# Fitting a nanobody to the strand and helices of a MoaD/ThiS protein

An exposed strand offers backbone hydrogen bonds to almost any partner that can line up beside it, while the surface of a helix calls for side chains of a matching shape. This site, on a MoaD/ThiS family protein from Sphingomonas, posed both problems at once, with acidic residues scattered among the nonpolar ones.

The target sequence: MKVRFYGRLGEMLGAEIDVDPPAGTDTVLKLREVLVQTYPDASTDLRQRSRACIADTMVSEDHKLLGTETIEFFPPLSGG

The starting binder, a 126-residue nanobody: EVQLVESGGGLVQPGGSLRLSCAASGRTSSITAMAWFRQAPGQEREFVAGITADNIIKLYADSVRGRFTNSRDNSKNTLYLQMNSLRAEDTAVYYCAALTRRLSAGWWLPTAMDYWGQGTLVTVSS

Folding the sequences together gives this model.
Amino acid sequence: MKVRFYGRLGEMLGAEIDVDPPAGTDTVLKLREVLVQTYPDASTDLRQRSRACIADTMVSEDHKLLGTETIEFFPPLSGG
Amino acid sequence: EVQLVESGGGLVQPGGSLRLSCAASGRTSSITAMAWFRQAPGQEREFVAGITADNIIKLYADSVRGRFTNSRDNSKNTLYLQMNSLRAEDTAVYYCAALTRRLSAGWWLPTAMDYWGQGTLVTVSS
């Protein structure tokens, strides 16, 4: 699946990566944890300072993933 | 320490394909990511493709996305780069590199890499 990052995460991790997650990574929360495990220094930005979006729609942490989606992580609306 | 040896470079026509290999030896369990870089004459060394040691995350330079595919066989400690639809601008010395520190921002930069191979020449010419 394709993962895009905006703002600080994009500067840290690159604007776009390809992810082949382990079996059982079937929710947005589990995908965040896979990314945190790979990039421990980005854990705060991934867990607390980003919002997940699929097909221009914000999605919850328990949103089911098919593994073929493009998911985008946006910075929070802090200060604006 | 980690030793990296590239192979598979050569002369190929535009539109052709070539597969590079990078055999890693030594303390390979310390590797957290591997990457391919390339350097054309008179140019800076540039990132081509990267892969985390767990094979979960792959990253490509925009200039090669969709044409190049990297993969890693952890049982053989070998990194591969499949290069398809080759163009003259792909002509360069290709370097394998390995990172043995915790992954952090900018791990795809040349300055982040801990070990380098000697390079393999790829020439794309008719």

Numbering runs sequentially along each chain, with no antibody scheme applied. All structures and binding effects here are model predictions, and experiments might show something different.

At the start, the binder's CDR2 lay along the target's strand, with I56 and K58 forming backbone hydrogen bonds to target D20 and D18. Framework residue R65 made a salt bridge to target E16. CDR3 reached from the target's M12, L13 and G14 across to T38, Y39 and P40. Each mutant was compared with the parent, meaning the best design up to that point.

## L59->P

The first mutant carried L59->P in CDR2, which sharply diminished predicted binding. L59 had only grazed target E16 and I17, yet the mutant could not be placed reliably on the target. Proline restricts the backbone and lacks an amide hydrogen, so it may have distorted the strand pairing at neighboring K58.

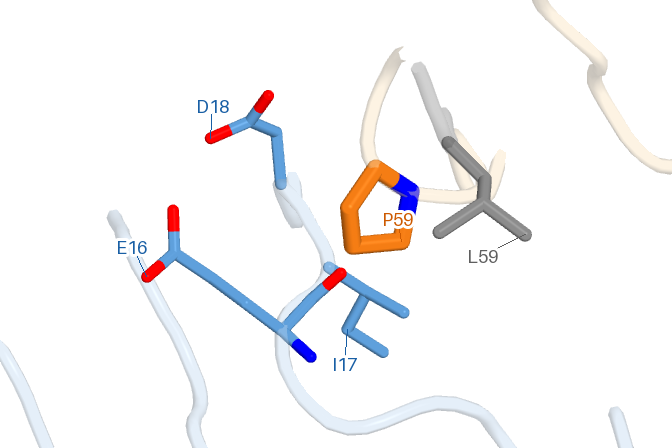
L59->P near target E16, I17 and D18, with the mutant laid onto the parent's pose (old side chain gray, new one orange, target residues blue). Each close-up shows one of several predicted models, with close polar atoms joined by dashes; some don't hold up in repeat predictions, and the text doesn't count them.

## I56->L and W107->Y

With I56->L and W107->Y introduced, predicted affinity fell steeply. In the parent, I56 rested against target P22, while CDR3's W107 both packed against and hydrogen-bonded to target Y39. The mutant had no dependable binding mode. Both swaps look conservative, but leucine branches differently and tyrosine has a smaller ring, and either could have spoiled the fit.

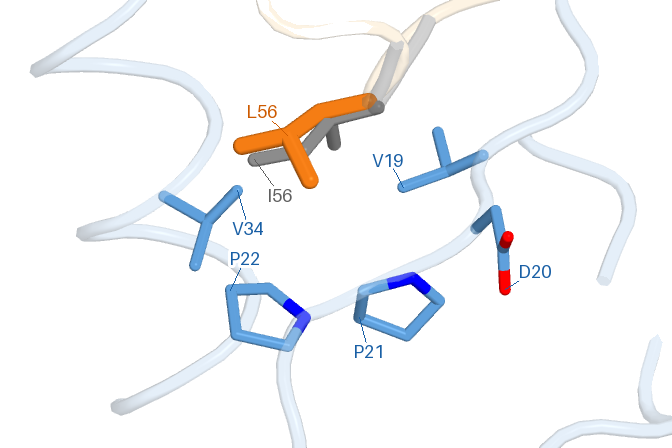
I56->L beside target V19, D20, P21, P22 and V34.

## D54->G

The predicted verdict on D54->G was plainly weaker binding, with an uncertain pose. This CDR2 aspartate had made only glancing contact with target T38, which explains little. Glycine may have loosened the loop.

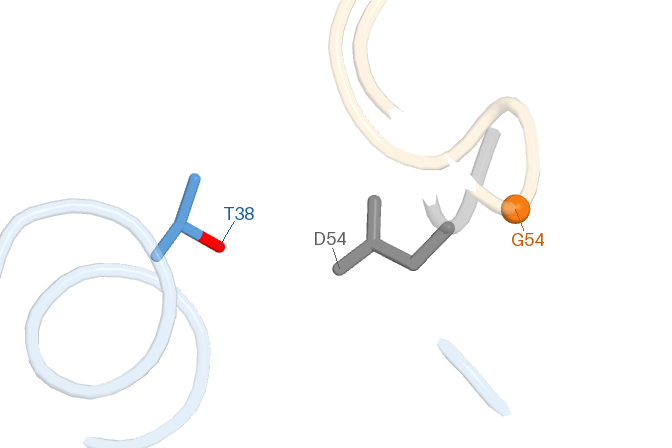
D54->G near target T38.

## K58->T and L59->P

Following K58->T and L59->P, the modelled complex showed severely impaired binding and no settled orientation. K58 had bonded to target D18 through its backbone, which threonine could in principle also do. Since the proline had been very damaging alone, this mutant said little about threonine.

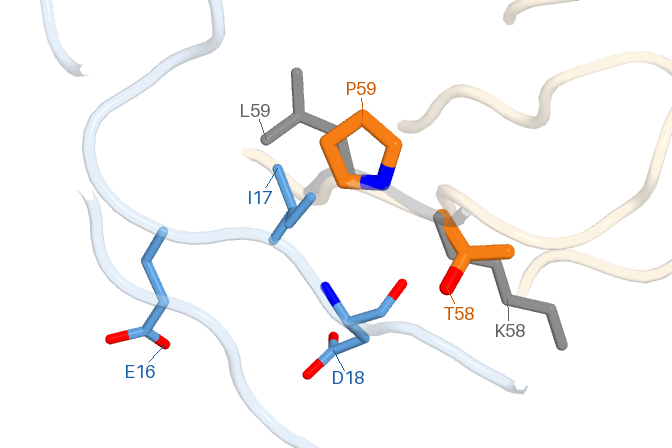
K58->T and L59->P laid onto the parent's pose, by target E16, I17 and D18.

## I56->Y

Next came I56->Y, which left predicted binding about where it was. Tyrosine kept the backbone bond to target D20 and the packing against P22, and also reached P21. Aromatic rings often sit well against prolines, but the extra contact brought no clear gain, and the parent kept its isoleucine.

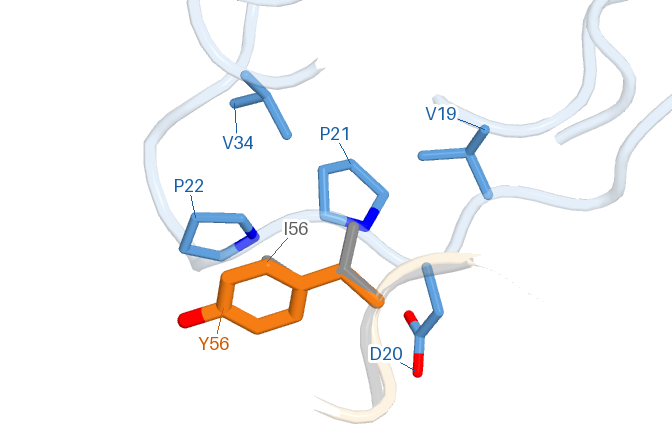
I56->Y with target V19, D20, P21, P22 and V34.

## K58->V and A105->N

With K58->V and A105->N in place, computed affinity dropped far below the parent's, and no trustworthy pose emerged. Valine removed a positive charge beside the target's acidic strand, where K58 had paired with D18. Asparagine put a larger, polar group where CDR3's A105 had touched target M12. Either change could have been responsible.

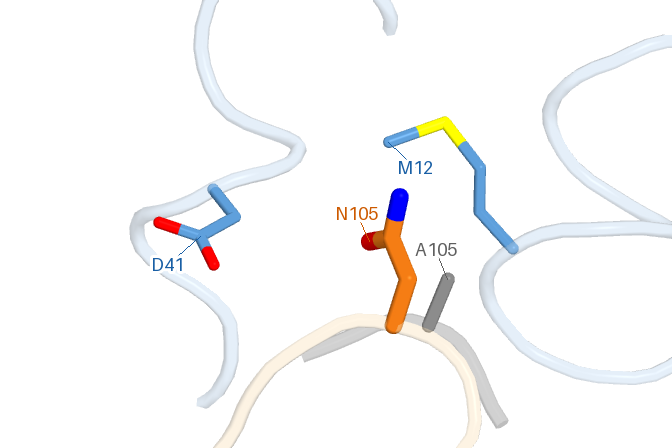
A105->N near target M12 and D41.

## N55->P and L103->G

For N55->P with L103->G, predicted affinity was badly compromised. CDR2's N55 had brushed target D20, and CDR3's L103 had leaned on T38, whereas the mutant's position was unresolved. The pair constrained the backbone next to the strand pairing and removed a nonpolar side chain, two plausible costs that could not be separated.

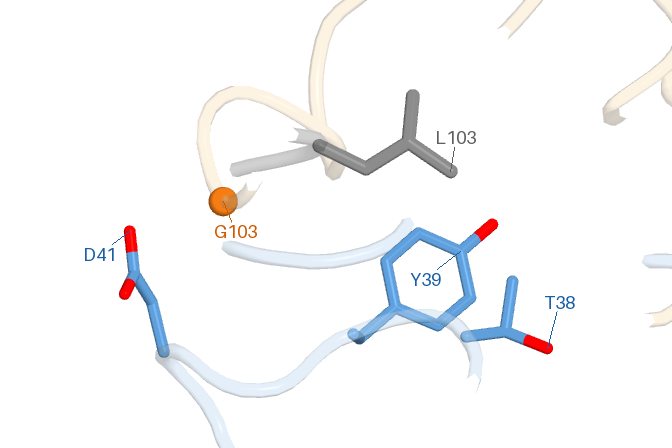
L103->G laid onto the parent's pose, with target T38, Y39 and D41.

## G106->Y and W108->F

Following G106->Y and W108->F in CDR3, the complex showed improved predicted binding. G106 had offered only a backbone hydrogen bond to target M12. Tyrosine kept that bond and added packing against E11 and M12. The smaller F108 stayed on M12 and L13 but gave up G14.

Nearby, binder L103 gained contact with target Y39, and the backbone of A105 formed a hydrogen bond to target D41. The two rings together seem to have seated the loop better against the helix. This mutant became the parent.

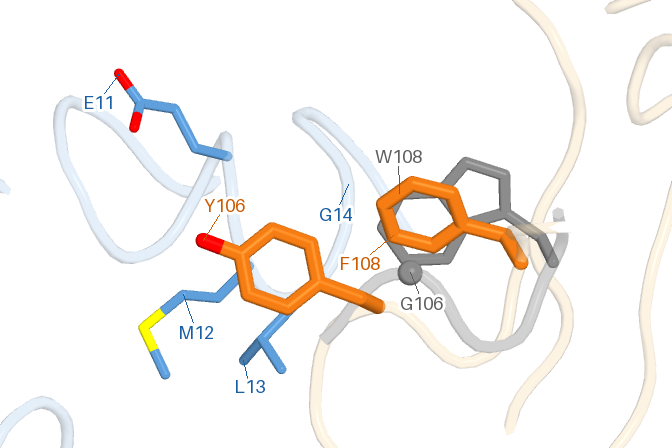
G106->Y and W108->F against target E11, M12, L13 and G14.

## I56->R and I57->A

Here the mutations were I56->R and I57->A, and predicted binding was greatly diminished. I56 had covered target P22, while I57 had nestled among I17, T38 and Y39, bridging strand and helix. No convincing pose remained. Alanine probably left that space underfilled, though placing a charge against P22 may also have hurt.

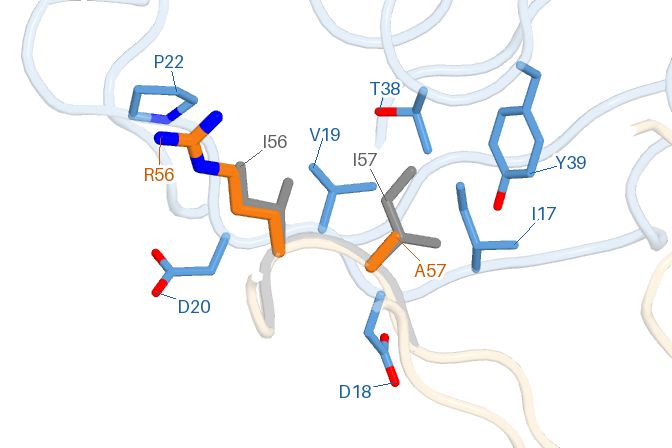
I56->R and I57->A among target I17, D18, V19, D20, P22, T38 and Y39.

## Y106->N

With Y106->N introduced, predicted affinity fell. Asparagine preserved the backbone bond to target M12 but lost the packing against E11 and M12. Like the original glycine, it lacked a broad surface to lay over the helix. This single change suggested that the tyrosine side chain contributed in its own right.

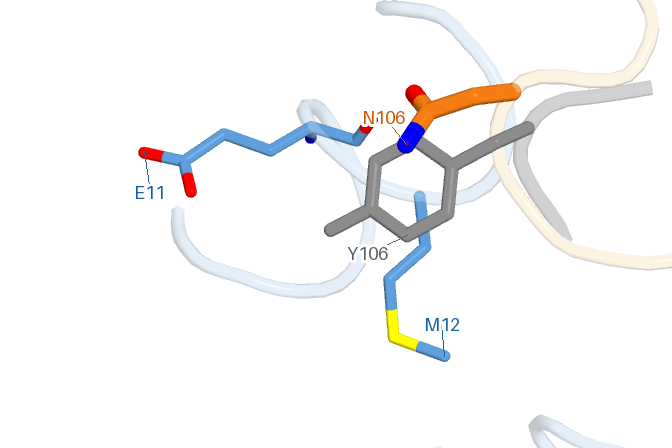
Y106->N beside target E11 and M12.

## N55->V and R102->Y

The call on N55->V with R102->Y was reduced predicted affinity. Valine skimmed target D20 just as asparagine had, and tyrosine took over arginine's contact with target P40 in CDR3's part of the site. With the same partners before and after, the contacts did not explain the decline.

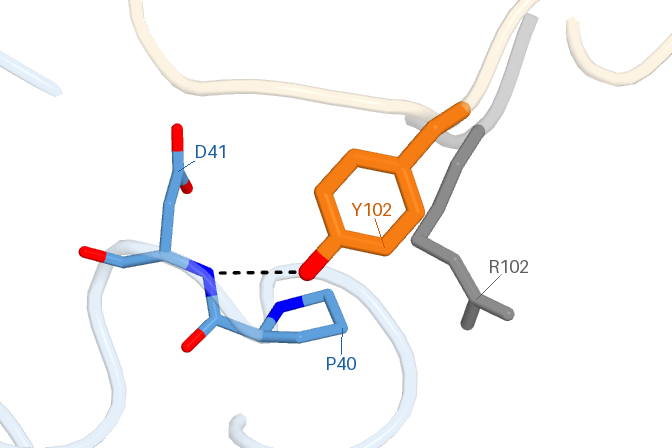
R102->Y near target P40 and D41.

## R102->Q and L103->V

After R102->Q and L103->V, the modelled complex bound more strongly, and both mutations were carried forward. Glutamine still lay against target P40, and valine against Y39, so the contacts gave no clear reason. Shorter side chains may have fitted the end of this helix more comfortably, but neither was tested alone.

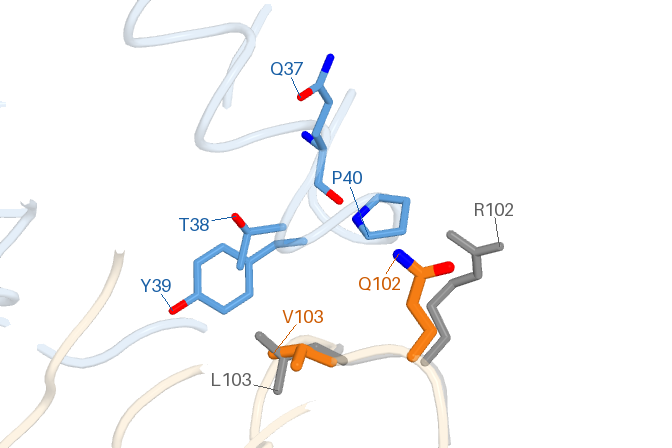
R102->Q and L103->V by target Q37, T38, Y39 and P40.

## I56->N

The next mutant, I56->N, was predicted to bind far more weakly and could not be positioned with any certainty. Isoleucine had combined a backbone bond to target D20 with packing against P22. Since tyrosine had been tolerated here, the position appeared to need a sizeable nonpolar surface, which asparagine lacks.

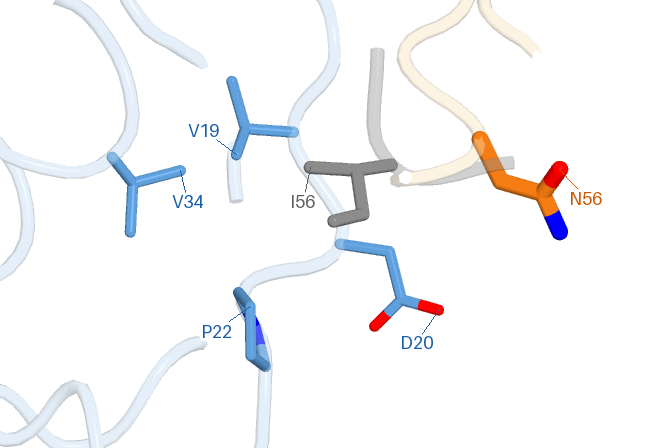
I56->N laid onto the parent's pose, near target V19, D20, P22 and V34.

## T52->Y

With T52->Y in CDR2, computed affinity plunged and the binding mode became unclear. T52 had packed against target T38 in the starting design but touched it only lightly in this parent. A light contact need not mean spare room, and the bulky ring probably crowded the helix or the binder's own loops.

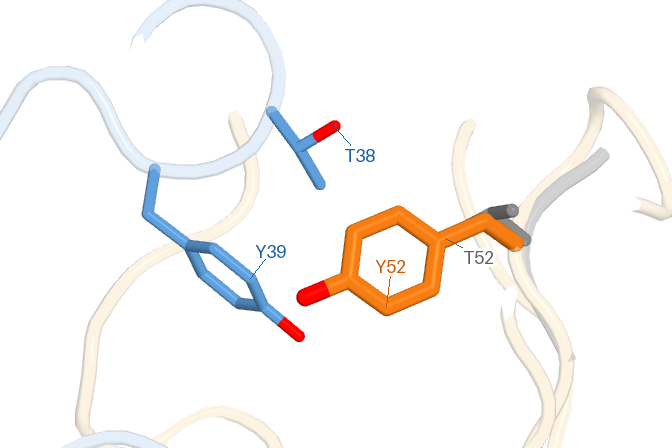
T52->Y laid onto the parent's pose, next to target T38 and Y39.

## W107->Q and F108->W

For W107->Q with F108->W, predicted affinity was much worse. Glutamine scarcely reached target Y39, losing both the tryptophan's packing and its hydrogen bond. W108 no longer lay on M12 and L13, and merely grazed Y39. Tryptophan at 108 had packed on that helix in the starting design, so losing W107 was the likelier cause, although the pair could not prove it.

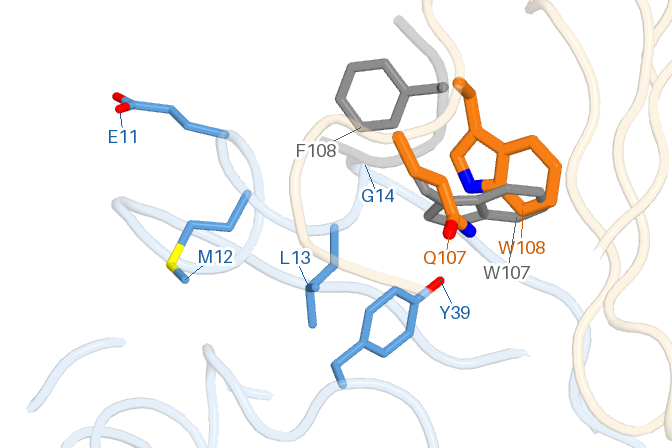
W107->Q and F108->W with target E11, M12, L13, G14 and Y39.

## I57->F and A105->S

Following I57->F and A105->S, predicted binding was heavily impaired. Phenylalanine kept target I17 and T38 and reached V19, V34 and L35, but lost Y39. Serine retained alanine's contacts with M12 and D41 and added a further hydrogen bond to D41. More contacts did not make a better design. The ring may have wedged awkwardly between strand and helix, or the hydroxyl may have been costly to bury.

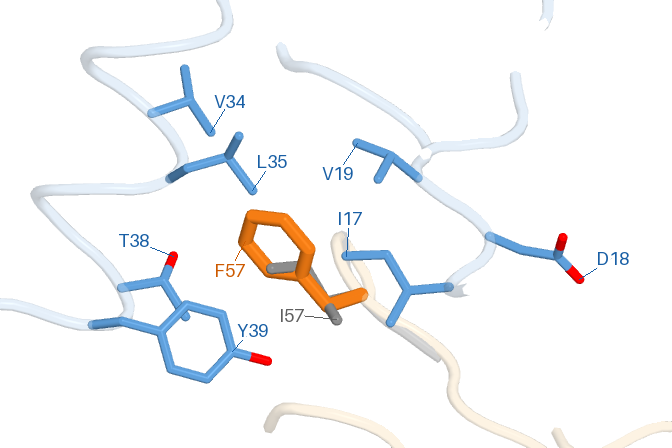
I57->F among target I17, D18, V19, V34, L35, T38 and Y39.

## M113->Y

Here the mutation was M113->Y in CDR3, and it enhanced predicted binding, making this mutant the new parent. Neither residue had a lasting contact with the target, and binder Y106 actually lost its packing against target E11. The contacts did not account for the gain, though tyrosine might have supported the loop from within the nanobody.

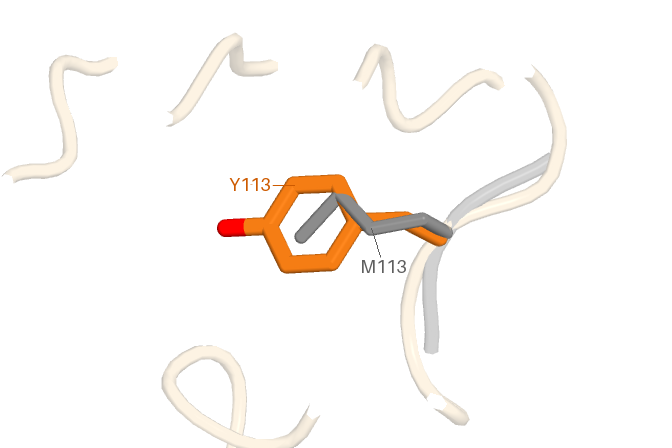
M113->Y, with no target residue close enough to be drawn.

## I57->V and D114->N

With I57->V and D114->N introduced, predicted affinity held roughly steady. The shorter valine kept target I17 and T38 but fell short of Y39, while CDR3 position 114 had no consistent target contact either way. The hydrogen bond from binder Q102 to the backbone of target T38 was also lost. The parent was retained.

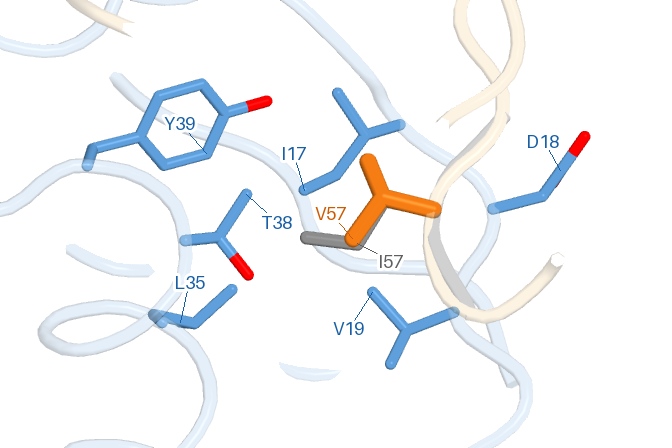
I57->V with target I17, D18, V19, L35, T38 and Y39.

## What this target wants from a binder

The best design carried R102->Q, L103->V, G106->Y, W108->F and M113->Y, all in CDR3. It was predicted to bind far better than the start, with a confidently modelled interface.

Its sequence: EVQLVESGGGLVQPGGSLRLSCAASGRTSSITAMAWFRQAPGQEREFVAGITADNIIKLYADSVRGRFTNSRDNSKNTLYLQMNSLRAEDTAVYYCAALTRQVSAYWFLPTAYDYWGQGTLVTVSS

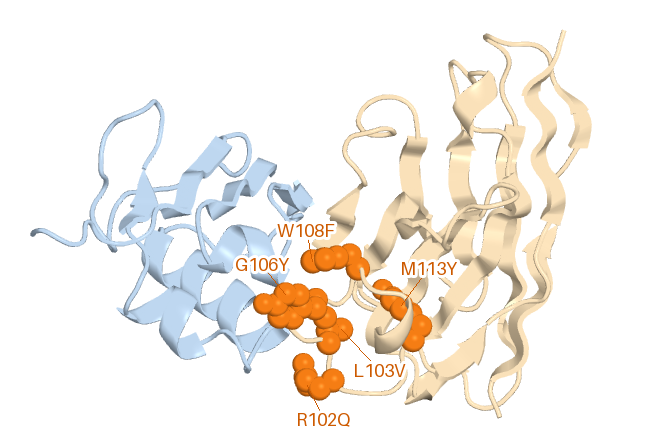
The final complex, with the target pale blue, the binder pale orange and side chains that differ from the start as orange spheres.

Along the target's strand, the predictions favored an undisturbed CDR2, with binder positions 56 and 58 paired to D20 and D18, L59 against I17, and R65 bridging to E16. Position 56 suited isoleucine or tyrosine against target P22. Position 57 suited a branched aliphatic side chain, isoleucine or perhaps valine, between target I17 and T38.

Across the helices, they favored aromatic binder residues: Y106 on target M12, W107 on Y39, and F108 on M12 and L13. Compact A105 sat between target M12 and D41, V103 covered T38 and Y39, and Q102 met P40 and the T38 backbone. Y113 helped without any steady target contact.

The predictions argued against proline at binder position 59, glycine at 54, a bulky ring at 52, and asparagine at 56 or 106. Replacing W107 or K58, or putting alanine or phenylalanine at 57, also looked risky, although those changes were only seen alongside other mutations.